The binder covers a surface made mostly of loops on its target, a low molecular weight phosphatase family protein from Actinomycetes. The patch mixes arginines and acidic side chains with glycines, an isoleucine, a leucine and a tyrosine.

Target sequence: MFELLTVCTGNICRSPLAELLLRERLKPLPANVSSAGTRGLRDATMTPEAVQIAVASGVASAEAQAHRSRSLTEAQLLSPDLILTMTRDHRREVVELAPSRTRVTFTIREFARIAAQVPDDEVRRVTGEAGPDAAARVRAIAGLVGSYRGLAATPVVPEDEDVIDPYGRSMRTYELAAAQLIPAVDAVVRTLRLGLADPR

Starting design, a helical minibinder of 87 residues: MSRRDKRRMKRLLKKLMMFFSDKGNKEGWHLSYDIERHVDPGGEEDIDEILDLLERLKGLVDEEDKERVKEVFKKLRREIKKVRRRR

This is the structural model for those sequences.
């Protein structure tokens, strides 16, 4: 079992969408995926637009509708093996709340960009060295991706590390947020599957 | 509005969002977030509209809690009026 946490502002649009997509697309890996909001509304459902995108992306309607939002706490930050935020501001807020968690905290688009530049053999090497435990392997991946931060090509525009906030906006803005988020989710999934492949 | 002014206003609005969330006041939370979106980078600010929304938000606070949040509203109004004076 390994643990992922996704983080946005309200925990009703972006982070629950990321949570649902990660949970679905990481099957059958032993993932425990959750989400929270830096200013989370307590016990709210996802916005209808976010539900529509989740369903269109292969998530069961009942699962998307079962989401209940929560506010981020320091305690929630202590156990995840990887913390994926929707924006750089969220990453800053996570690190300010739990500085010890910096090495496992990335924006999801930052993680995707850097992971694309990490050789597959390096992922296999560090996870092989971490042993058979899934959580230890995910933390090893986080450390490896983090070590590439200074080496990987930087984005042309810093905002390319953010998923746009669709709250209170049109379905078109939600679709833009999804277009930014989904490829990043797929990159996370690819990297984790690579590193969690059964050791021989 | 300067990045520093926006950051201070966002901190105060974060306090209100958390207050309304803790009270289970979803309408207050949503309105607080809407106000915060008016001060986001890249947007045009309508100061009078922000002040109107803030008065509406104050009206969503239960009577028993009004003294508890009075200072936050006072600071927010002050910060917003600073921006208006600079125009």
């Amino acid at each position: 079992m390994f643990e992922l946490l996704t983080v946005c502002t309200g925990n009703i649009c972006r982070s629950p969408l990321a949570e649902l997509l990660l949970r679905e697309r990481l099957k059958p890996l032993p993932a425990n995926v959750s989400s929270a909001g830096t200013r989370g509304l307590r016990d709210a459902t996802m916005t209808p637009e976010a539900v529509q995108i989740a369903v269109a992306s292969g998530v069961a309607s009942a699962e998307a509708q079962a989401h209940r939002s929560r506010s981020l706490t320091e305690a929630q930050l202590l156990s995840p093996d990887l913390i994926l935020t929707m924006t750089r501001d969220h990453r800053r807020e996570v690190v300010e709340l739990a500085p010890s968690r910096t090495r496992v905290t990335f924006t999801i688009r930052e993680f995707a960009r850097i992971a694309a530049q990490v050789p597959d053999d390096e992922v296999r090497r560090v996870t092989g060295e971490a042993g058979p435990d899934a959580a230890a392997r995910v933390r090893a991946i986080a450390g490896l991706v983090g070590s590439y931060r200074g080496l990987a090509a930087t984005p042309v525009v810093p905002e390319d590390e953010d998923v746009i906030d669709p709250y209170g906006r049109s379905m078109r803005t939600y679709e833009l947020a999804a277009a930014q988020l989904i490829p990043a989710v797929d990159a996370v999934v690819r990297t984790l599957r690579l590193g969690l492949a059964d050791p021989r | 509005m300067s990045r520093r002014d926006k950051r201070r206003m966002k901190r105060l609005l974060k306090k209100l969002m958390m207050f309304f969330s803790d009270k289970g006041n979803k309408e207050g939370w949503h309105l607080s977030y809407d106000i915060e979106r008016h001060v986001d980078p890249g947007g045009e600010e309508d100061i009078d509209e922000i002040l109107d929304l803030l008065e509406r938000l104050k009206g969503l606070v239960d009577e028993e809690d009004k003294e508890r949040v009075k200072e936050v509203f006072k600071k927010l109004r002050r910060e917003i009026k600073k921006v208006r004076r600079r125009r």

All structures and binding changes described here come from computation, not experiment.

At the start, binder helix 1 lays Lys14, Met17 and Met18 against target Arg39. On helix 2, Trp29 rests among target Gly10, Ile12, Gly40 and Leu41, while Tyr33 and Arg37 reach target Asp165 and Tyr167. Each design is made from, and compared with, the best so far, called the incumbent.

## Design 1

What does P41K+R68E do to binding?

Prediction: Computed binding goes up, and this design becomes the incumbent. Neither position, in binder helices 2 and 4, touches the target steadily before or after, so contacts do not explain the gain. Removing a proline may steady helix 2, but the two changes are not tested separately.

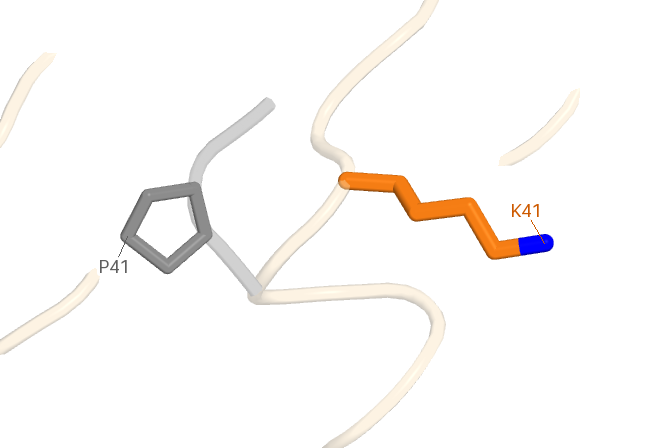
P41K, with the old binder laid onto the new pose and no target residue near enough to draw; close-ups show old side chains gray, new ones orange and target residues blue. In every panel, a dashed line is a polar contact in that particular model; only those that persist from model to model count as bonds in the text.

## Design 2

How does helix 2 take the aromatic changes K26F+W29Y+D34F?

Prediction: The design comes out far behind, with no reliable placement on the target. In the incumbent, Lys26 leans on target Leu41, Asp34 grazes target Tyr167, and Trp29 adds to its packing a hydrogen bond with the backbone of target Arg39. Tyrosine may be unable to do both of tryptophan's jobs, though any of the three changes could be responsible.

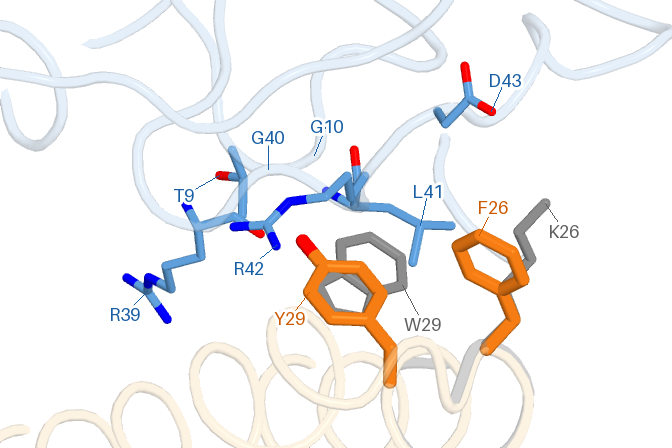
W29Y and K26F laid onto the earlier pose, near target Gly10, Arg39, Gly40 and Leu41.

## Design 3

Do the conservative changes E36D+D40N matter?

Prediction: Computed binding stays about level, and the incumbent remains. The shorter Asp36 keeps the salt bridge from helix 2 to target Arg39, suggesting that either acid can reach. Binder position 40 has no lasting contact in either form.

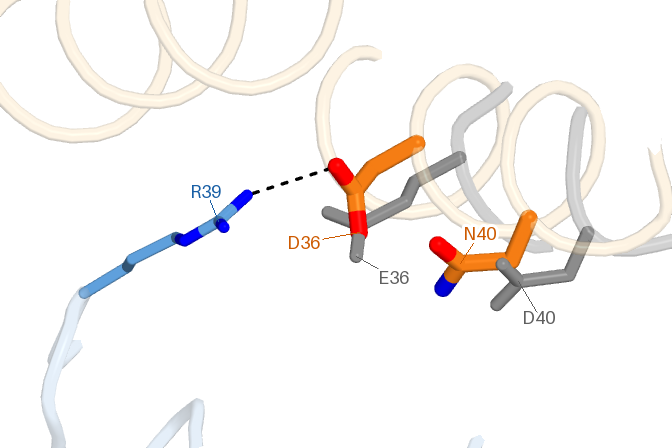
E36D and D40N, with target Arg39.

## Design 4

What if K14H+M18F puts rings on helix 1?

Prediction: Computed binding goes down. Binder His14 still lies against target Arg39 but lacks lysine's salt bridge to target Glu93. Binder Phe18 only brushes target Thr38, Arg39 and Ser71, perhaps because a rigid ring follows Arg39 less closely than flexible methionine does.

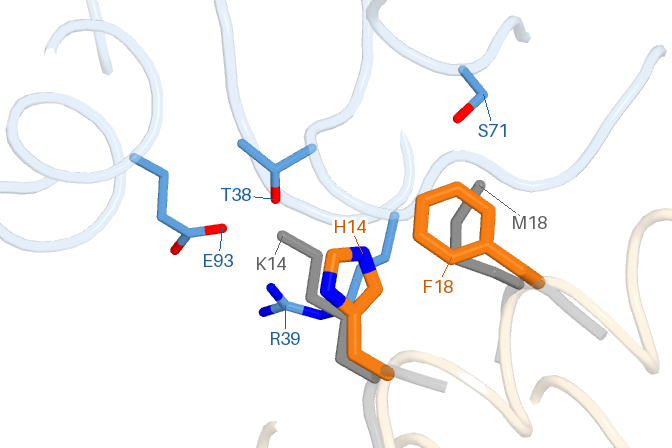
K14H and M18F beside target Thr38, Arg39, Ser71 and Glu93.

## Design 5

Where does M17Y+H30L land?

Prediction: Far behind the incumbent, without a dependable bound structure. Binder Met17 normally rests on target Arg39, while His30 touches target Leu41 and hydrogen-bonds to Tyr167. Leucine's side chain cannot form such a bond, and tyrosine may crowd position 17.

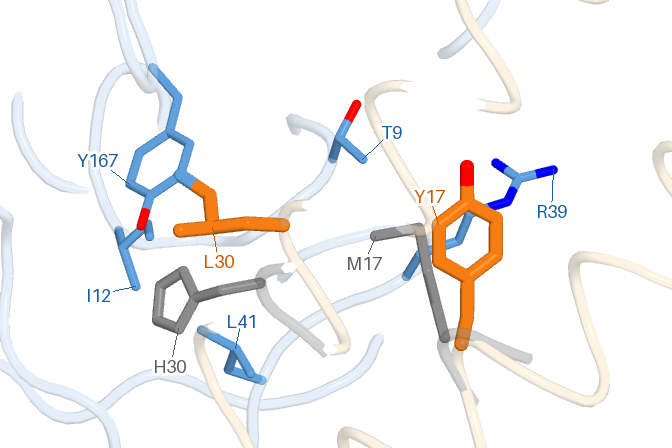
H30L and M17Y, with target Arg39, Leu41 and Tyr167.

## Design 6

What follows from Y33L+R37W on helix 2?

Prediction: Computed binding drops steeply, and the binder's position becomes uncertain. The incumbent's Tyr33 sits against target Thr9 and Tyr167 and hydrogen-bonds to Asp165, while its Arg37 bonds to the backbone of target Asp165 and Tyr167. Greasier replacements probably suit these polar partners poorly.

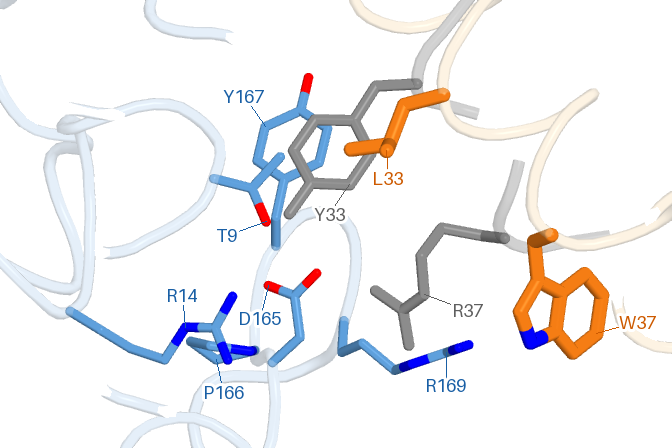
R37W and Y33L near target Thr9, Asp165, Tyr167 and Arg169.

## Design 7

And the polar pair M18R+Y33N?

Prediction: This design falls far behind, with no trustworthy pose to inspect. Binder Arg18 would bring a like charge to where methionine meets target Arg39. Binder Asn33 may be too short to span target Thr9, Asp165 and Tyr167 as tyrosine does.

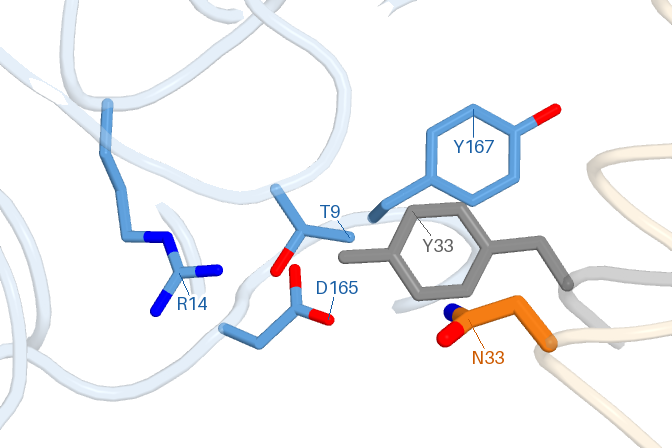
Y33N with target Thr9, Arg14, Asp165 and Tyr167.

## Design 8

How does D22H+R37K compare?

Prediction: It comes out about even and is not kept. Binder Lys37 trades arginine's backbone hydrogen bonds for a salt bridge to target Asp165 and packing against Tyr167, so another long cation seems acceptable here. On helix 1, His22 gives up only a glancing contact with target Arg42.

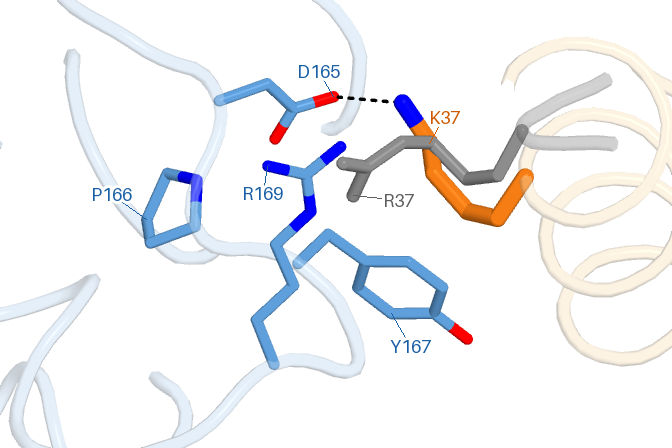
R37K beside target Asp165, Tyr167 and Arg169.

## Design 9

What would you expect of K26I+Y33Q+R37V?

Prediction: Computed binding goes down sharply, and no clear bound arrangement emerges. The changes alter the binder's contact with target Leu41 and replace both side chains that hydrogen-bond to target Asp165. That second loss is a plausible cause, though it is not isolated.

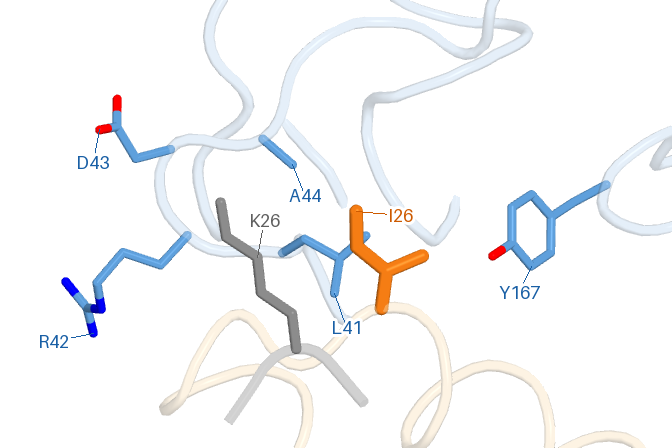
K26I with target Leu41, Arg42 and Tyr167.

## Design 10

Which way does D34M+D40N+G59E move binding?

Prediction: The design comes out ahead, and all three changes carry forward. Binder Met34 settles against target Tyr167, which aspartate only skimmed, and binder Trp29 now reaches that ring too, although Lys26 and His30 lose their packing against target Leu41. Methionine suits an aromatic neighbour and is the likeliest contributor, since binder positions 40 and 59 make no steady contact.

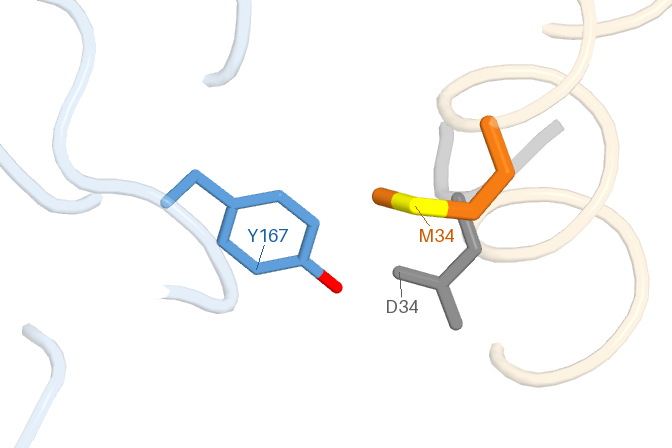
D34M next to target Tyr167.

## Design 11

What happens when K14E+Y33F reverses a charge and removes a hydroxyl?

Prediction: Computed binding goes down. Binder Glu14 pairs with target Arg39, replacing lysine's bridge to Glu93. Binder Phe33 keeps target Tyr167 but loses Thr9 and the hydrogen bond to Asp165, and binder Met34 slips off Tyr167. The hydroxyl may help hold this cluster together, though the charge reversal could also be costly.

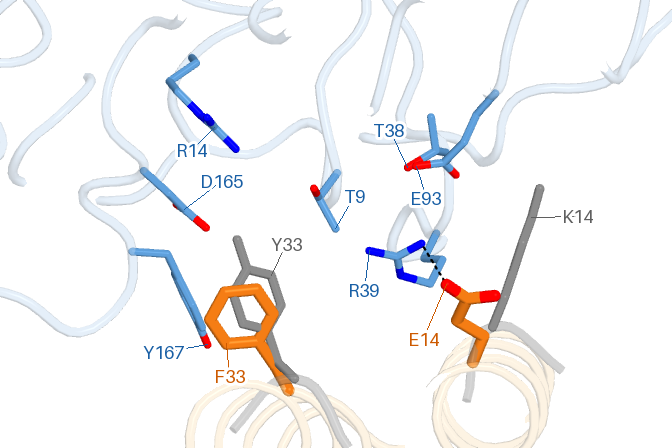
Y33F and K14E, with target Thr9, Arg39, Glu93, Asp165 and Tyr167.

## Design 12

How does S21E+Y33I fare?

Prediction: It trails the incumbent by a wide margin. Binder Ser21 hydrogen-bonds to the backbone of target Gly40 and Arg42; glutamate keeps only the Arg42 bond and touches Leu41. Binder Ile33 meets target Thr9 and Arg39 but loses Asp165 and Tyr167. The whole binder shifts, taking Lys14 and Met18 off target Arg39.

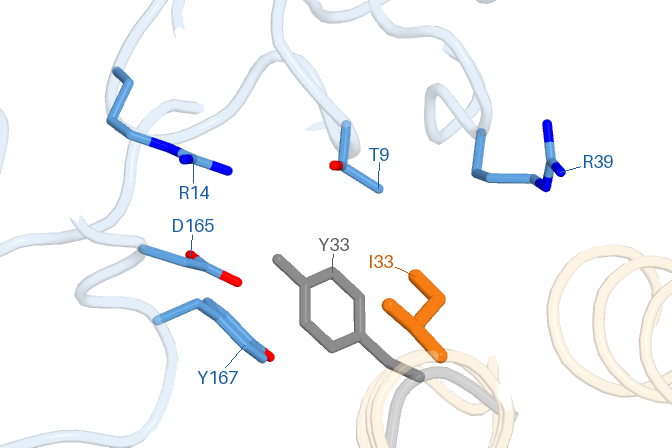
Y33I among target Thr9, Arg39, Asp165 and Tyr167.

## Design 13

What comes of removing two positive charges with K10N+R37E?

Prediction: The design comes out behind. On helix 1, Asn10 loses lysine's salt bridge to target Asp89. Binder Glu37 puts a negative charge beside target Asp165, arginine's former partner. Both changes plausibly worsen the charge match.

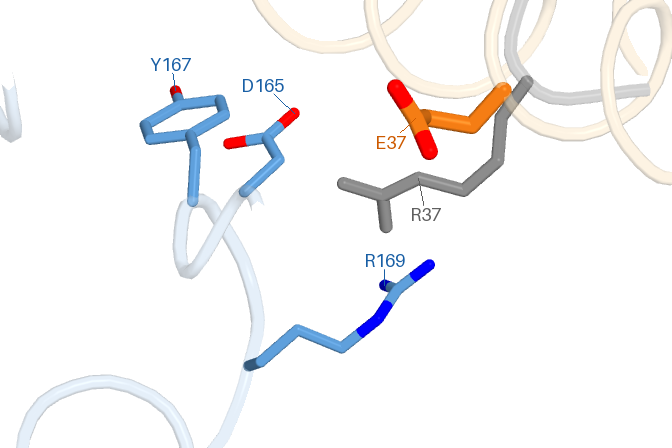
R37E near target Asp165, Tyr167 and Arg169.

## Design 14

Does trimming two side chains with S32G+E44A make a difference?

Prediction: Computed binding goes up, giving a new incumbent. Neither position, in binder helices 2 and 3, holds a target contact before or after. Binder Ser21 gains packing against target Leu41, which hints at an indirect adjustment but leaves the cause unclear.

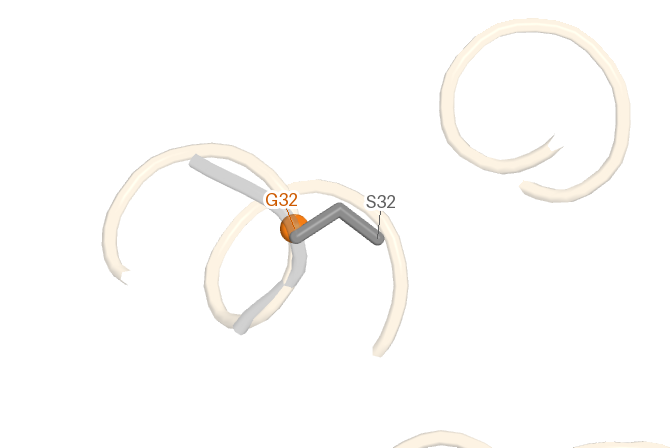
S32G, with no target residue close enough to draw.

## Design 15

What is the effect of M17H+R37T?

Prediction: A large fall in computed binding. Binder His17 stays against target Arg39 and adds a hydrogen bond to it. Binder Thr37, however, loses arginine's contacts with target Asp165, Tyr167 and Arg169, and binder Met34 leaves Tyr167. Threonine is probably too short for this site.

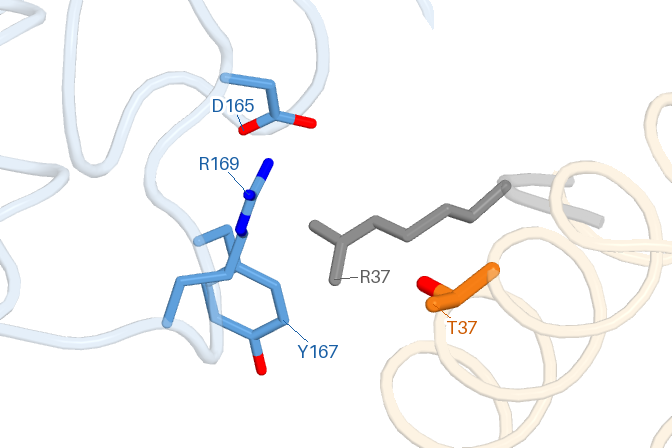
R37T with target Asp165, Tyr167 and Arg169.

## Design 16

What if M18T+K26W shrinks one side chain and enlarges another?

Prediction: The design ends up far behind. Binder Trp26 lies against target Leu41, which lysine now hardly reaches, but Thr18 loses methionine's contacts with target Arg39 and Ser71. The lost packing may outweigh the new, or tryptophan may carry its own cost, since binder Ser21 leaves Leu41.

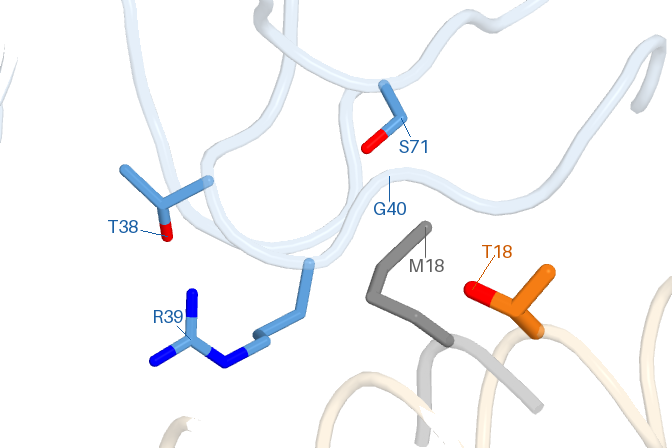
M18T near target Thr38, Arg39, Gly40 and Ser71.

## Design 17

How does the interface respond to K14H+H30Y?

Prediction: Computed binding goes down a long way. Binder His14 adds a hydrogen bond to target Arg39. Binder Tyr30 touches target Leu41 and Tyr167 but lacks histidine's hydrogen bond to Tyr167, and binder Trp29 loses that ring. Disruption there may explain the drop, although K14H also appears in design 4 and may share the blame.

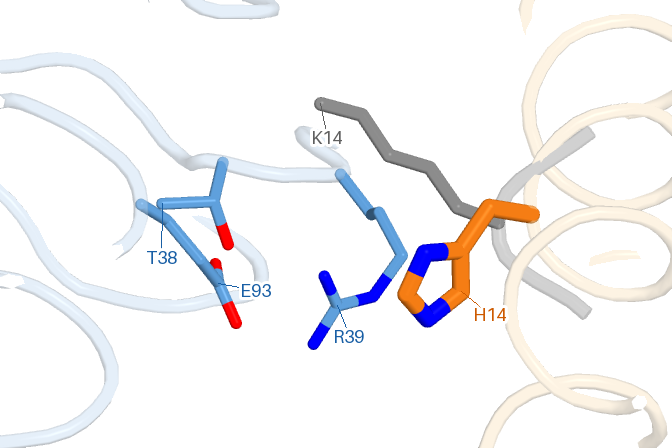
K14H beside target Thr38, Arg39 and Glu93.

## The resulting binder

Design 14 is the best overall, carrying P41K+R68E, D34M+D40N+G59E and S32G+E44A. It comes out far ahead of the start in the prediction, with a confidently modelled interface.

Its sequence: MSRRDKRRMKRLLKKLMMFFSDKGNKEGWHLGYMIERHVNKGGAEDIDEILDLLERLKELVDEEDKEEVKEVFKKLRREIKKVRRRR

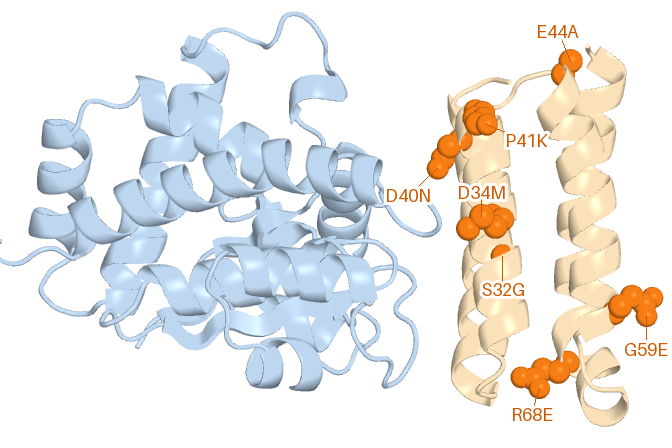
The final complex, with the target pale blue, the binder pale orange and side chains that differ from the start as orange spheres.

What does this target want from a binder? Because changes always come in groups, the preferences at single positions are inferences. On helix 1, the predictions favor flexible side chains against target Arg39 (Lys14, Met17 and Met18), a small hydrogen-bonding Ser21 at the backbone of target Gly40 and Arg42, and a positive Lys10 opposite target Asp89.

On helix 2, they favor Trp29 for broad packing, His30 and Tyr33 for hydrogen bonds to target Tyr167 and Asp165 respectively, and nonpolar Met34 against Tyr167. Position 36 accepts either acid facing target Arg39, and position 37 arginine or lysine facing target Asp165.

The predictions argue against replacing Tyr33, putting a short, hydrophobic or acidic residue at position 37, or giving up the helix 1 methionines or His30 for new contacts nearby.